# Tuning a minibinder against a bacterial outer membrane protein

The target is a protein containing an outer membrane β-barrel domain, from a candidate division WOR-3 bacterium. The site spans several β-strands and their connecting loops, mixing hydrophobic side chains with polar and charged ones.

Target sequence, possibly one domain of the full protein: MKRLLLFTILPVLFVSPQTFVNPYFGFQTGLNYSIFDPKDEAGNLTGLGFQFGLGMGIEFLNTFDLEIAPSFRTTSFERTVLNIETGADFKNFYIPFIFKLRAGTLPVVNPYLGLGIAGNFQIDGTAYVGSFKSSIDDLENDLLFLVSVGTDIKLAKIKLTPDFKFNYNLTADDPDTEDRSEENYDFHFSFGISYAP

Starting 80-residue binder: EKISEEERKRILRELKKRIEELEKEVSGPRGSGYRRAMLRILLQIYDNYENNDNLDEDDREVAQAFYKGDKIVFFPRARQ

Here is the predicted structure of the unmutated complex.
């Protein structure tokens, strides 16, 4: 009989089944500060944008969390050259996938650290030089690496989540064109409200 | 106030040089939606400057920025 081998490799878990999986769903809104560094003499292009989206996920063992947060967000990249504003504005779908580690020890405030990836899919773009504008055709999709820090503030079945993300664009550079490595990254502050039964 | 004909010709020369550089980039492997949009903007500025003696202040400032800032690169890169 092979019953002994099966039992020796099957560890006994002490975790309560009813707290094993805790889903949540909500909304989030935020601001981002985006940077594009073309590695040239004229400096970085920067700008502010906003985000509005969903936030949904699953907590495991009150410690681990997997989240997806499909969002609409704007990004803006501008610099001033000889008193002329030059840059581009984008509208994007921003879809982060985040693995979070929660402290899990506080009754109301539950801080976390997160790592993840995001897709950023441009859906509209406008280039400009001063008052002259033109739409950008051939929009880009990018893969971002992200780090997240934040906390949950739980009030009954409502969860409030202030969050900070740093997004780094992994696909901004093309090593085939020049010796310079262009960089794109953003700082993203958000505030979420979730139902967490 | 109007610019001198000599200054206007200098500005048109620099704009044409910049347009030709960008046309090469757009048709090559460095082509991007952004560079195509910038090319359309430069062609519009050139046409306004060539065909309109009564340029508004924004048109003049943009053309003079390109003339004076030959090392200043508008959003230079998309991918490839």
């Amino acid at each position: 009989m092979k019953r002994l081998l099966l039992f020796t490799i099957l560890p006994v878990l002490f975790v309560s089944p009813q707290t094993f999986v805790n889903p949540y769903f909500g909304f989030q809104t935020g601001l981002n500060y985006s940077i594009f560094d073309p590695k040239d003499e004229a400096g970085n292009l920067t700008g502010l944008g906003f985000q509005f989206g969903l936030g949904m996920g699953i907590e495991f063992l009150n410690t681990f969390d997997l989240e997806i947060a499909p969002s609409f967000r704007t990004t803006s990249f501008e610099r001033t050259v000889l008193n002329i504003e030059t840059g581009a504005d984008f509208k994007n779908f921003y879809i982060p996938f985040i693995f979070k580690l929660r402290a899990g020890t506080l009754p109301v405030v539950n801080p976390y650290l997160g790592l993840g990836i995001a897709g950023n899919f441009q859906i509209d773009g406008t280039a400009y030089v001063g008052s002259f504008k033109s739409s950008i055709d051939d929009l880009e999709n990018d893969l971002l690496f992200l780090v997240s820090v934040g906390t949950d503030i739980k009030l009954a079945k409502i969860k409030l989540t202030p969050d900070f993300k740093f997004n780094y664009n992994l696909t901004a550079d093309d090593p085939d064109t020049e010796d310079r490595s262009e960089e794109n990254y953003d700082f993203h502050f958000s505030f979420g409200i979730s139902y967490a039964p | 106030e109007k610019i001198s004909e000599e200054e206007r010709k200098r500005i048109l020369r620099e704009l044409k040089k910049r347009i030709e550089e960008l046309e090469k980039e757009v048709s090559g492997p460095r082509g991007s939606g952004y560079r195509r949009a910038m090319l359309r903007i430069l062609l519009q500025i050139y046409d306004n400057y060539e065909n309109n003696d009564n340029l508004d202040e924004d048109d003049r400032e943009v053309a003079q920025a390109f003339y004076k800032g030959d090392k200043i690169v508008f959003f230079p890169r998309a991918r490839q």

Each reported effect rests on a computer model's assessment of the interface, so structures and outcomes alike are predicted rather than measured. Every mutant is made from, and compared with, the best design so far, called the parent. Substitutions are always in the binder, and target residues are labelled as such.

## 1. A37K and R40A

With A37K and R40A, both in helix 2, predicted affinity falls sharply. In the parent, A37 rests against target I136, while R40 hydrogen bonds to target S134 and the backbone of target S135. The mutant cannot be placed reliably, so its contacts are unknown. A long, charged lysine may not fit where a methyl group meets the target, and alanine cannot make arginine's hydrogen bonds, but this pair does not separate the two effects.

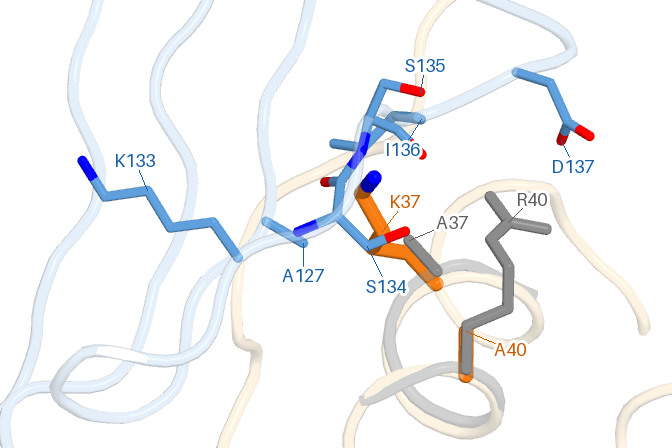
A37K and R40A laid onto the parent's pose near target S134, S135 and I136, with old side chains in gray, new ones in orange and target residues in blue. Dashes in these pictures mark polar contacts in a single prediction; only those that persist from model to model count as bonds in the text.

## 2. D58Y

Predicted binding is stronger with D58Y in helix 3. The aspartate only grazes target S131, whereas the tyrosine hydrogen bonds to its backbone. Binder P76 also picks up a contact with target F36. The larger, uncharged side chain plausibly suits this loop, which has hydrophobic residues nearby. D58Y is carried forward.

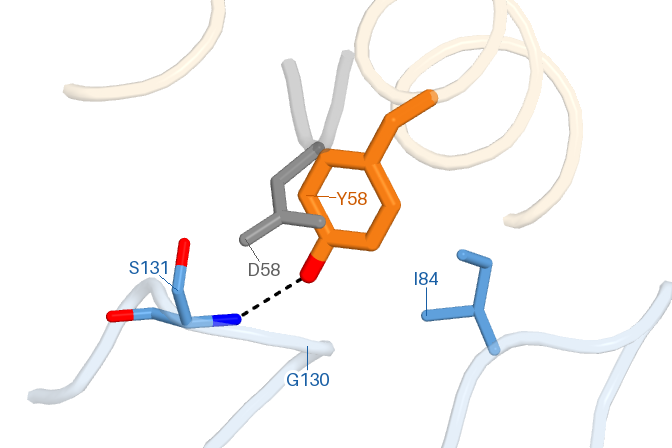
D58Y beside target I84, G130 and S131.

## 3. F66Y, K71Q and F75E

Combining F66Y in helix 3 with K71Q and F75E in the following loop weakens predicted binding. F66 lies against target V129 and F75 against target L45, and neither replacement keeps a steady contact. Q71 touches target V81 but gives up the lysine's salt bridge to target E41. The binder shifts, with F74 taking over target L45 and P76 leaving target F36. Making hydrophobic contacts more polar and losing a charge pair could each contribute.

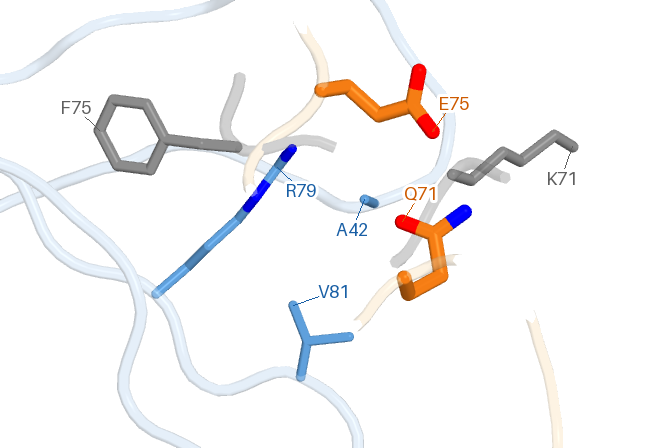
K71Q and F75E near target A42, R79 and V81, with the parent laid onto the new pose.

## 4. E61H and V62Y

Predicted affinity falls when helix 3 takes E61H and V62Y. E61 packs against target I84, but histidine only brushes target N83 and I84. Y62 meets target I84 and F132, just as valine does, so its bulk finds no new partner. Binder Y58 also loses its hydrogen bond to target S131. Two added rings may crowd this face of the helix.

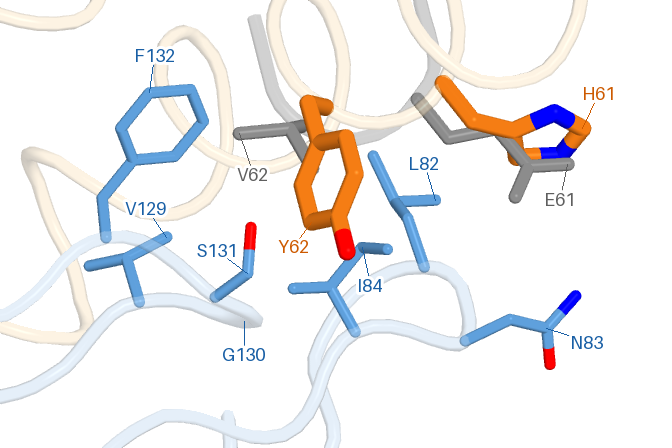
V62Y and E61H with target N83, I84, S131 and F132.

## 5. R35Q, I41V and R79E

R35Q and I41V in helix 2, together with R79E in the C-terminal loop, make predicted binding much weaker. Position 35 has no steady contact either way. I41 sits across target A127, Y128, V129, F132, K133 and S134, and the shorter valine no longer reaches target A127 or Y128, although binder I45 gains target V129.

Binder R79 forms a salt bridge with target E182 and a hydrogen bond to the backbone of target D173. Glutamate loses both and puts negative charge near those acids. Thinner packing and charge reversal are both plausible causes.

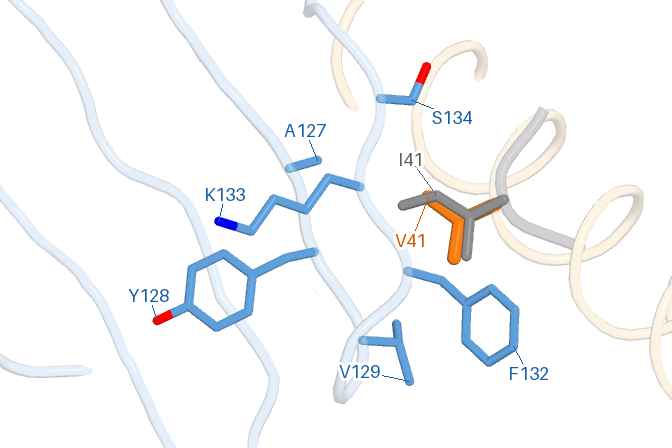
I41V against target A127, Y128, V129, F132, K133 and S134.

## 6. V62T

On its own, V62T in helix 3 lowers predicted affinity. Both side chains contact target I84 and F132, so the contacts alone do not explain the drop. Threonine has nearly valine's shape, with a hydroxyl in place of a methyl, and that polar group may be less comfortable between hydrophobic neighbours in this pose.

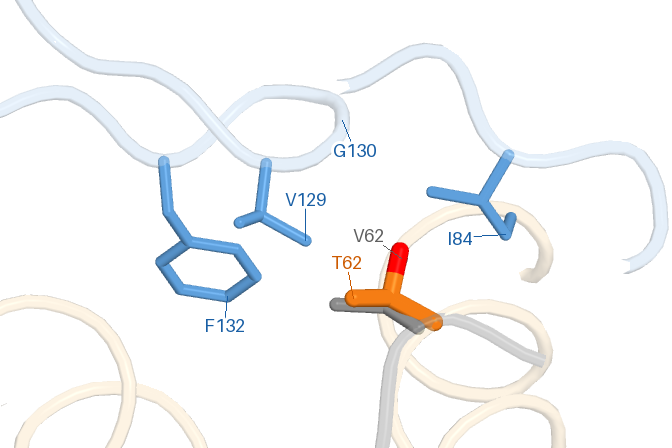
V62T with target I84, V129 and F132.

## 7. G33I

G33I, in helix 2, brings a steep fall in predicted affinity. The glycine lightly touches target I136, D137 and D138, and the mutant has no dependable modelled pose. The helix probably passes too close to this loop to fit a branched side chain, though the binder may also need glycine's backbone flexibility here.

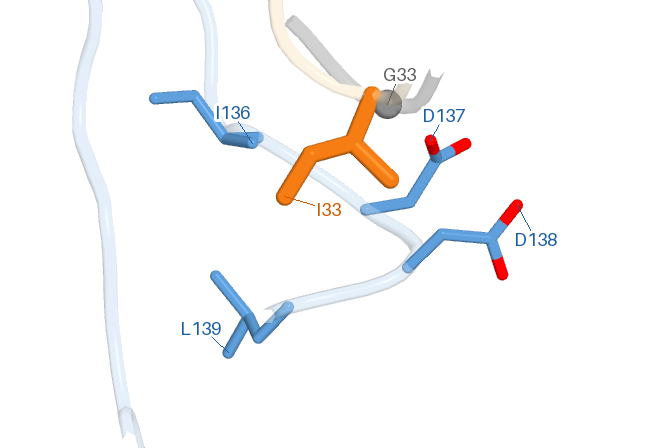
G33I laid onto the parent's pose beside target I136, D137 and D138.

## 8. E61N, V73Y and R77Y

Predicted affinity rises with E61N in helix 3 plus V73Y and R77Y in the C-terminal loop. N61 keeps the contact with target I84 while shedding a charge. V73 has no steady partner, and Y73 just reaches target V81 and T86. R77 only skims target F36, D173, P175 and E182, whereas Y77 packs against target E140. Broader side chains may help the loop settle on the barrel, but no single substitution can be credited. All three join the parent.

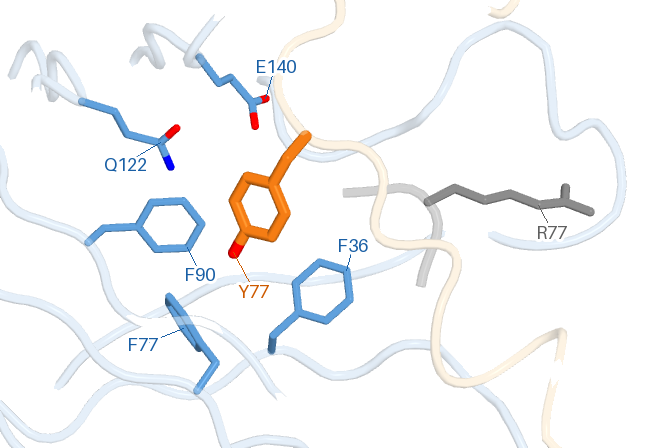
R77Y near target F36, F90 and E140, with the parent laid onto the new pose.

## 9. R40M

R40M in helix 2 leaves predicted binding about the same. Methionine loses the hydrogen bonds to target S134 and S135 and makes only glancing contact with target S134. Those bonds therefore look dispensable, at least when a long side chain remains. This points toward A37K as the bigger problem in mutant 1, without proving it. The parent keeps R40.

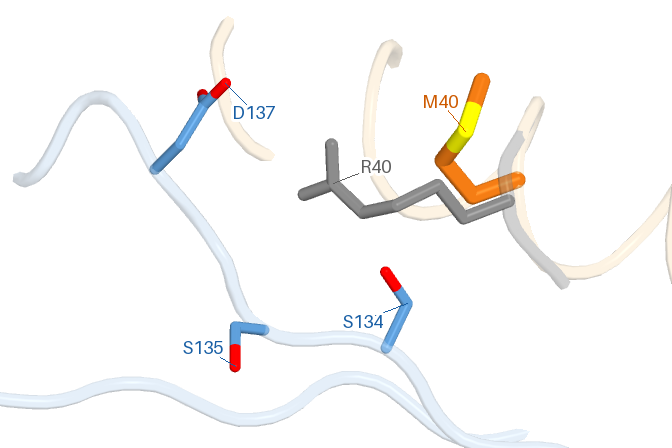
R40M beside target S134, S135 and D137.

## 10. I41A, Y73F and Y77N

Predicted binding is far weaker with I41A in helix 2 and Y73F and Y77N in the loop. Alanine gives up the isoleucine's broad footprint, leaving a faint touch on target S134. The binder shifts: F73 lands on target V129, and N77 loses the tyrosine's contact with target E140. Both mutants that shorten I41 fare badly, which suggests its bulk matters, although each carries other substitutions.

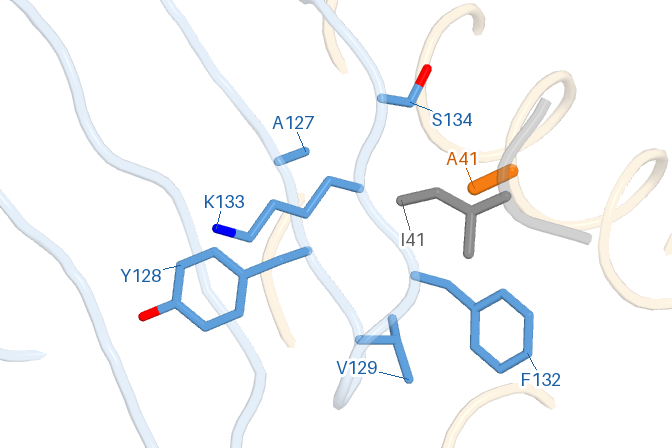
I41A facing target A127, V129, F132 and S134.

## 11. V62T and G69V

Pairing V62T with G69V, both in helix 3, strengthens predicted binding. T62 keeps target F132 but leaves target I84. G69 has no steady contact, while V69 lightly touches target R79, V81, T86 and V129. The pose shifts so that binder N61 and Q64 pack against target L82, with N61 also hydrogen bonding to its backbone. Binder Y58 loses its bond to target S131.

Since V62T alone lowers predicted affinity in mutant 6, G69V is the likelier driver, perhaps by filling space and reseating the helix. However, the parent has changed since then, and threonine may suit the new pose better. Both substitutions are kept.

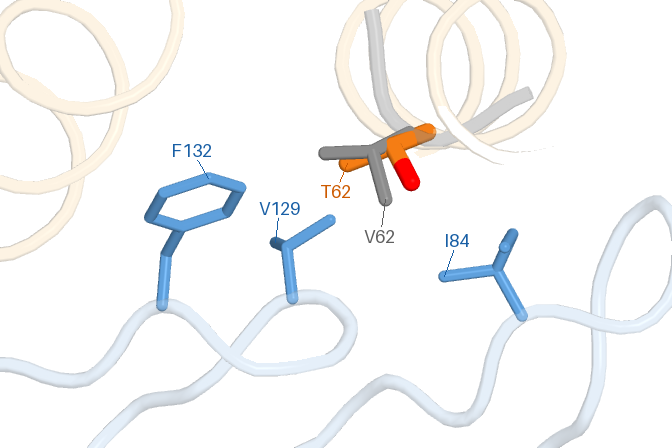
V62T with target I84, V129 and F132.

## 12. P29Y and I72E

Predicted affinity holds roughly steady with the loop substitutions P29Y and I72E. Position 29 stays clear of the target. I72 packs against target P38 and R79, whereas glutamate only grazes target D40 and A42. As the binder shifts, Q64 leaves target L82 and F74 leaves target F36, while Y58 regains its bond to target S131. The changes may offset one another, or these contacts may count for little. The parent stays.

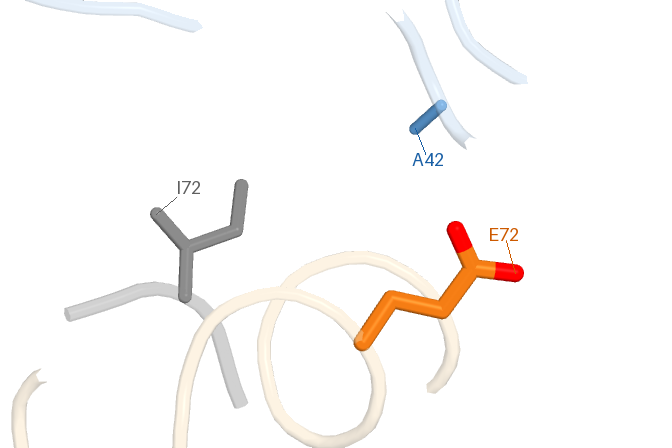
I72E near target A42, with the parent laid onto the new pose.

## 13. Y34M

Y34M in helix 2 makes little difference to predicted binding. Tyrosine lies against target A127, and methionine against target I136 instead. Binder F74 again loses target F36. One hydrophobic contact seems able to stand in for another, so the ring does not appear essential. Y34 is retained.

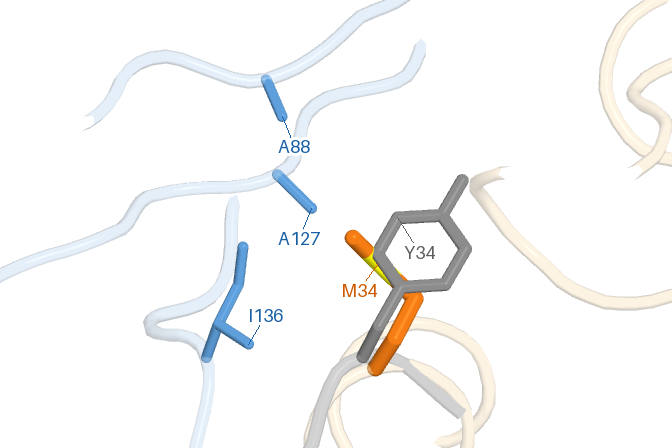
Y34M among target A88, A127 and I136.

## 14. P29Y

With P29Y alone, in the loop before helix 2, predicted affinity is essentially unchanged. Neither residue makes steady contact with the target. The hydrogen bond from binder Y58 to target S131 returns without a clear benefit, suggesting it is worth little in this parent. P29 stays.

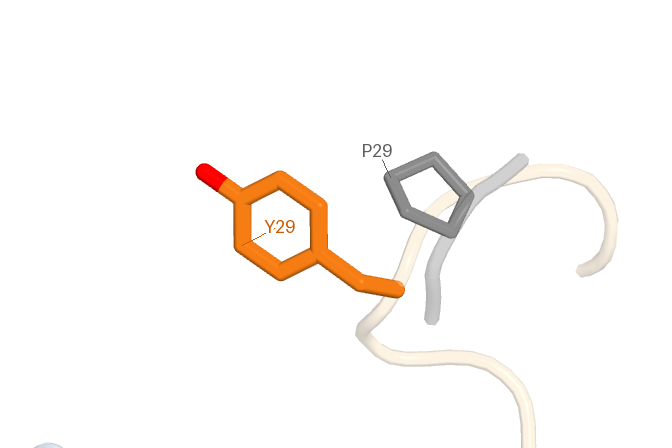
P29Y, with no target residue close enough to be drawn.

## 15. K71E, I72Q and R79H

K71E, I72Q and R79H, all in the C-terminal loop, leave predicted binding much as it is. In this parent, K71 only brushes target R180 and binder R79 only brushes target E140; their replacements have no steady partners. Q72 trades the packing on target P38 and R79 for light touches on target D40, A42 and R79. The pose shifts, with binder R40 packing against target S134 and F74 leaving target F36.

The earlier salt bridges from positions 71 and 79 are already absent in the parent, which may explain the tolerance. None of these substitutions is kept.

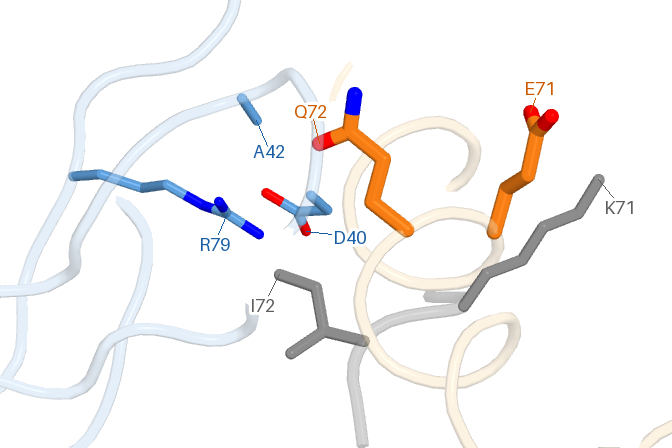
I72Q and K71E near target D40, A42 and R79, with the parent laid onto the new pose.

## 16. A37Q, Q64H and F75I

Predicted affinity falls a long way with A37Q in helix 2, Q64H in helix 3 and F75I in the loop. In the parent, A37 nestles against target S134 and I136, Q64 against target L82, and F75 against target F90. No reliable pose emerges for the mutant. As in mutant 1, a larger residue at position 37 accompanies the collapse, suggesting a tight space, though losing the F75 ring or changing Q64 could also contribute.

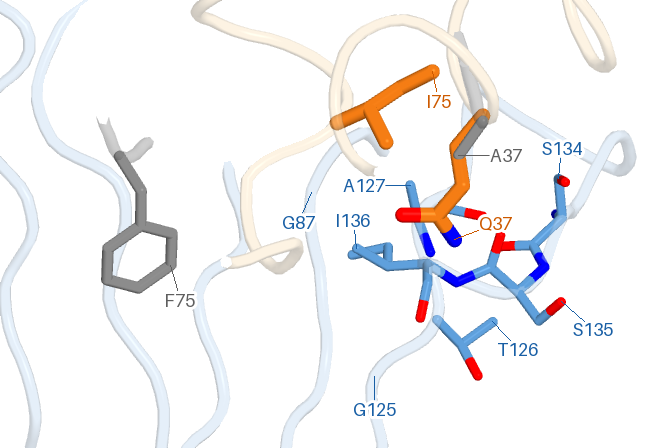
F75I and A37Q laid onto the parent's pose near target A127, S134 and I136.

## What the target wants

The best design is mutant 11, which carries D58Y, E61N, V62T, G69V, V73Y and R77Y. Its interface is modelled with confidence, and its predicted binding is much stronger than the starting design's.

Final sequence: EKISEEERKRILRELKKRIEELEKEVSGPRGSGYRRAMLRILLQIYDNYENNDNLDEYDRNTAQAFYKVDKIYFFPYARQ

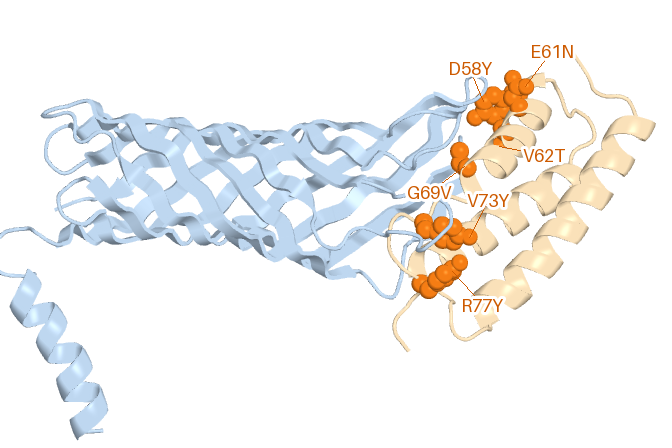
The final complex, with the target in pale blue, the binder in pale orange and side chains that differ from the start as orange spheres.

On helix 2, the predictions favor a full-sized hydrophobic residue at position 41, covering target A127 to V129 and F132 to S134, and very small residues at 33 and 37 beside target I136. Binder M38 on target V129, I45 on target F132, and the salt bridges from R36 to target D137 and D138 complete this face, though none is varied here.

On helix 3, they favor tyrosine over aspartate at 58, where it ends up against target I84. They also favor the combination of N61, T62 and V69, with the helix contacting target V81, L82 and F132. In the loop, the favored design has tyrosines at 73 and 77, puts F74 against target F36, L45, F77 and A88, and puts F75 against target F90.

Positions 29, 34, 40, 71, 72 and 79 tolerate some change in the later parents. The clearest thing to avoid is bulk at 33. Mutants with several substitutions also argue against enlarging 37, shortening 41, adding rings at both 61 and 62, or making F66 and F75 more polar. Overall, the predictions favor close hydrophobic fit over preserving any one hydrogen bond.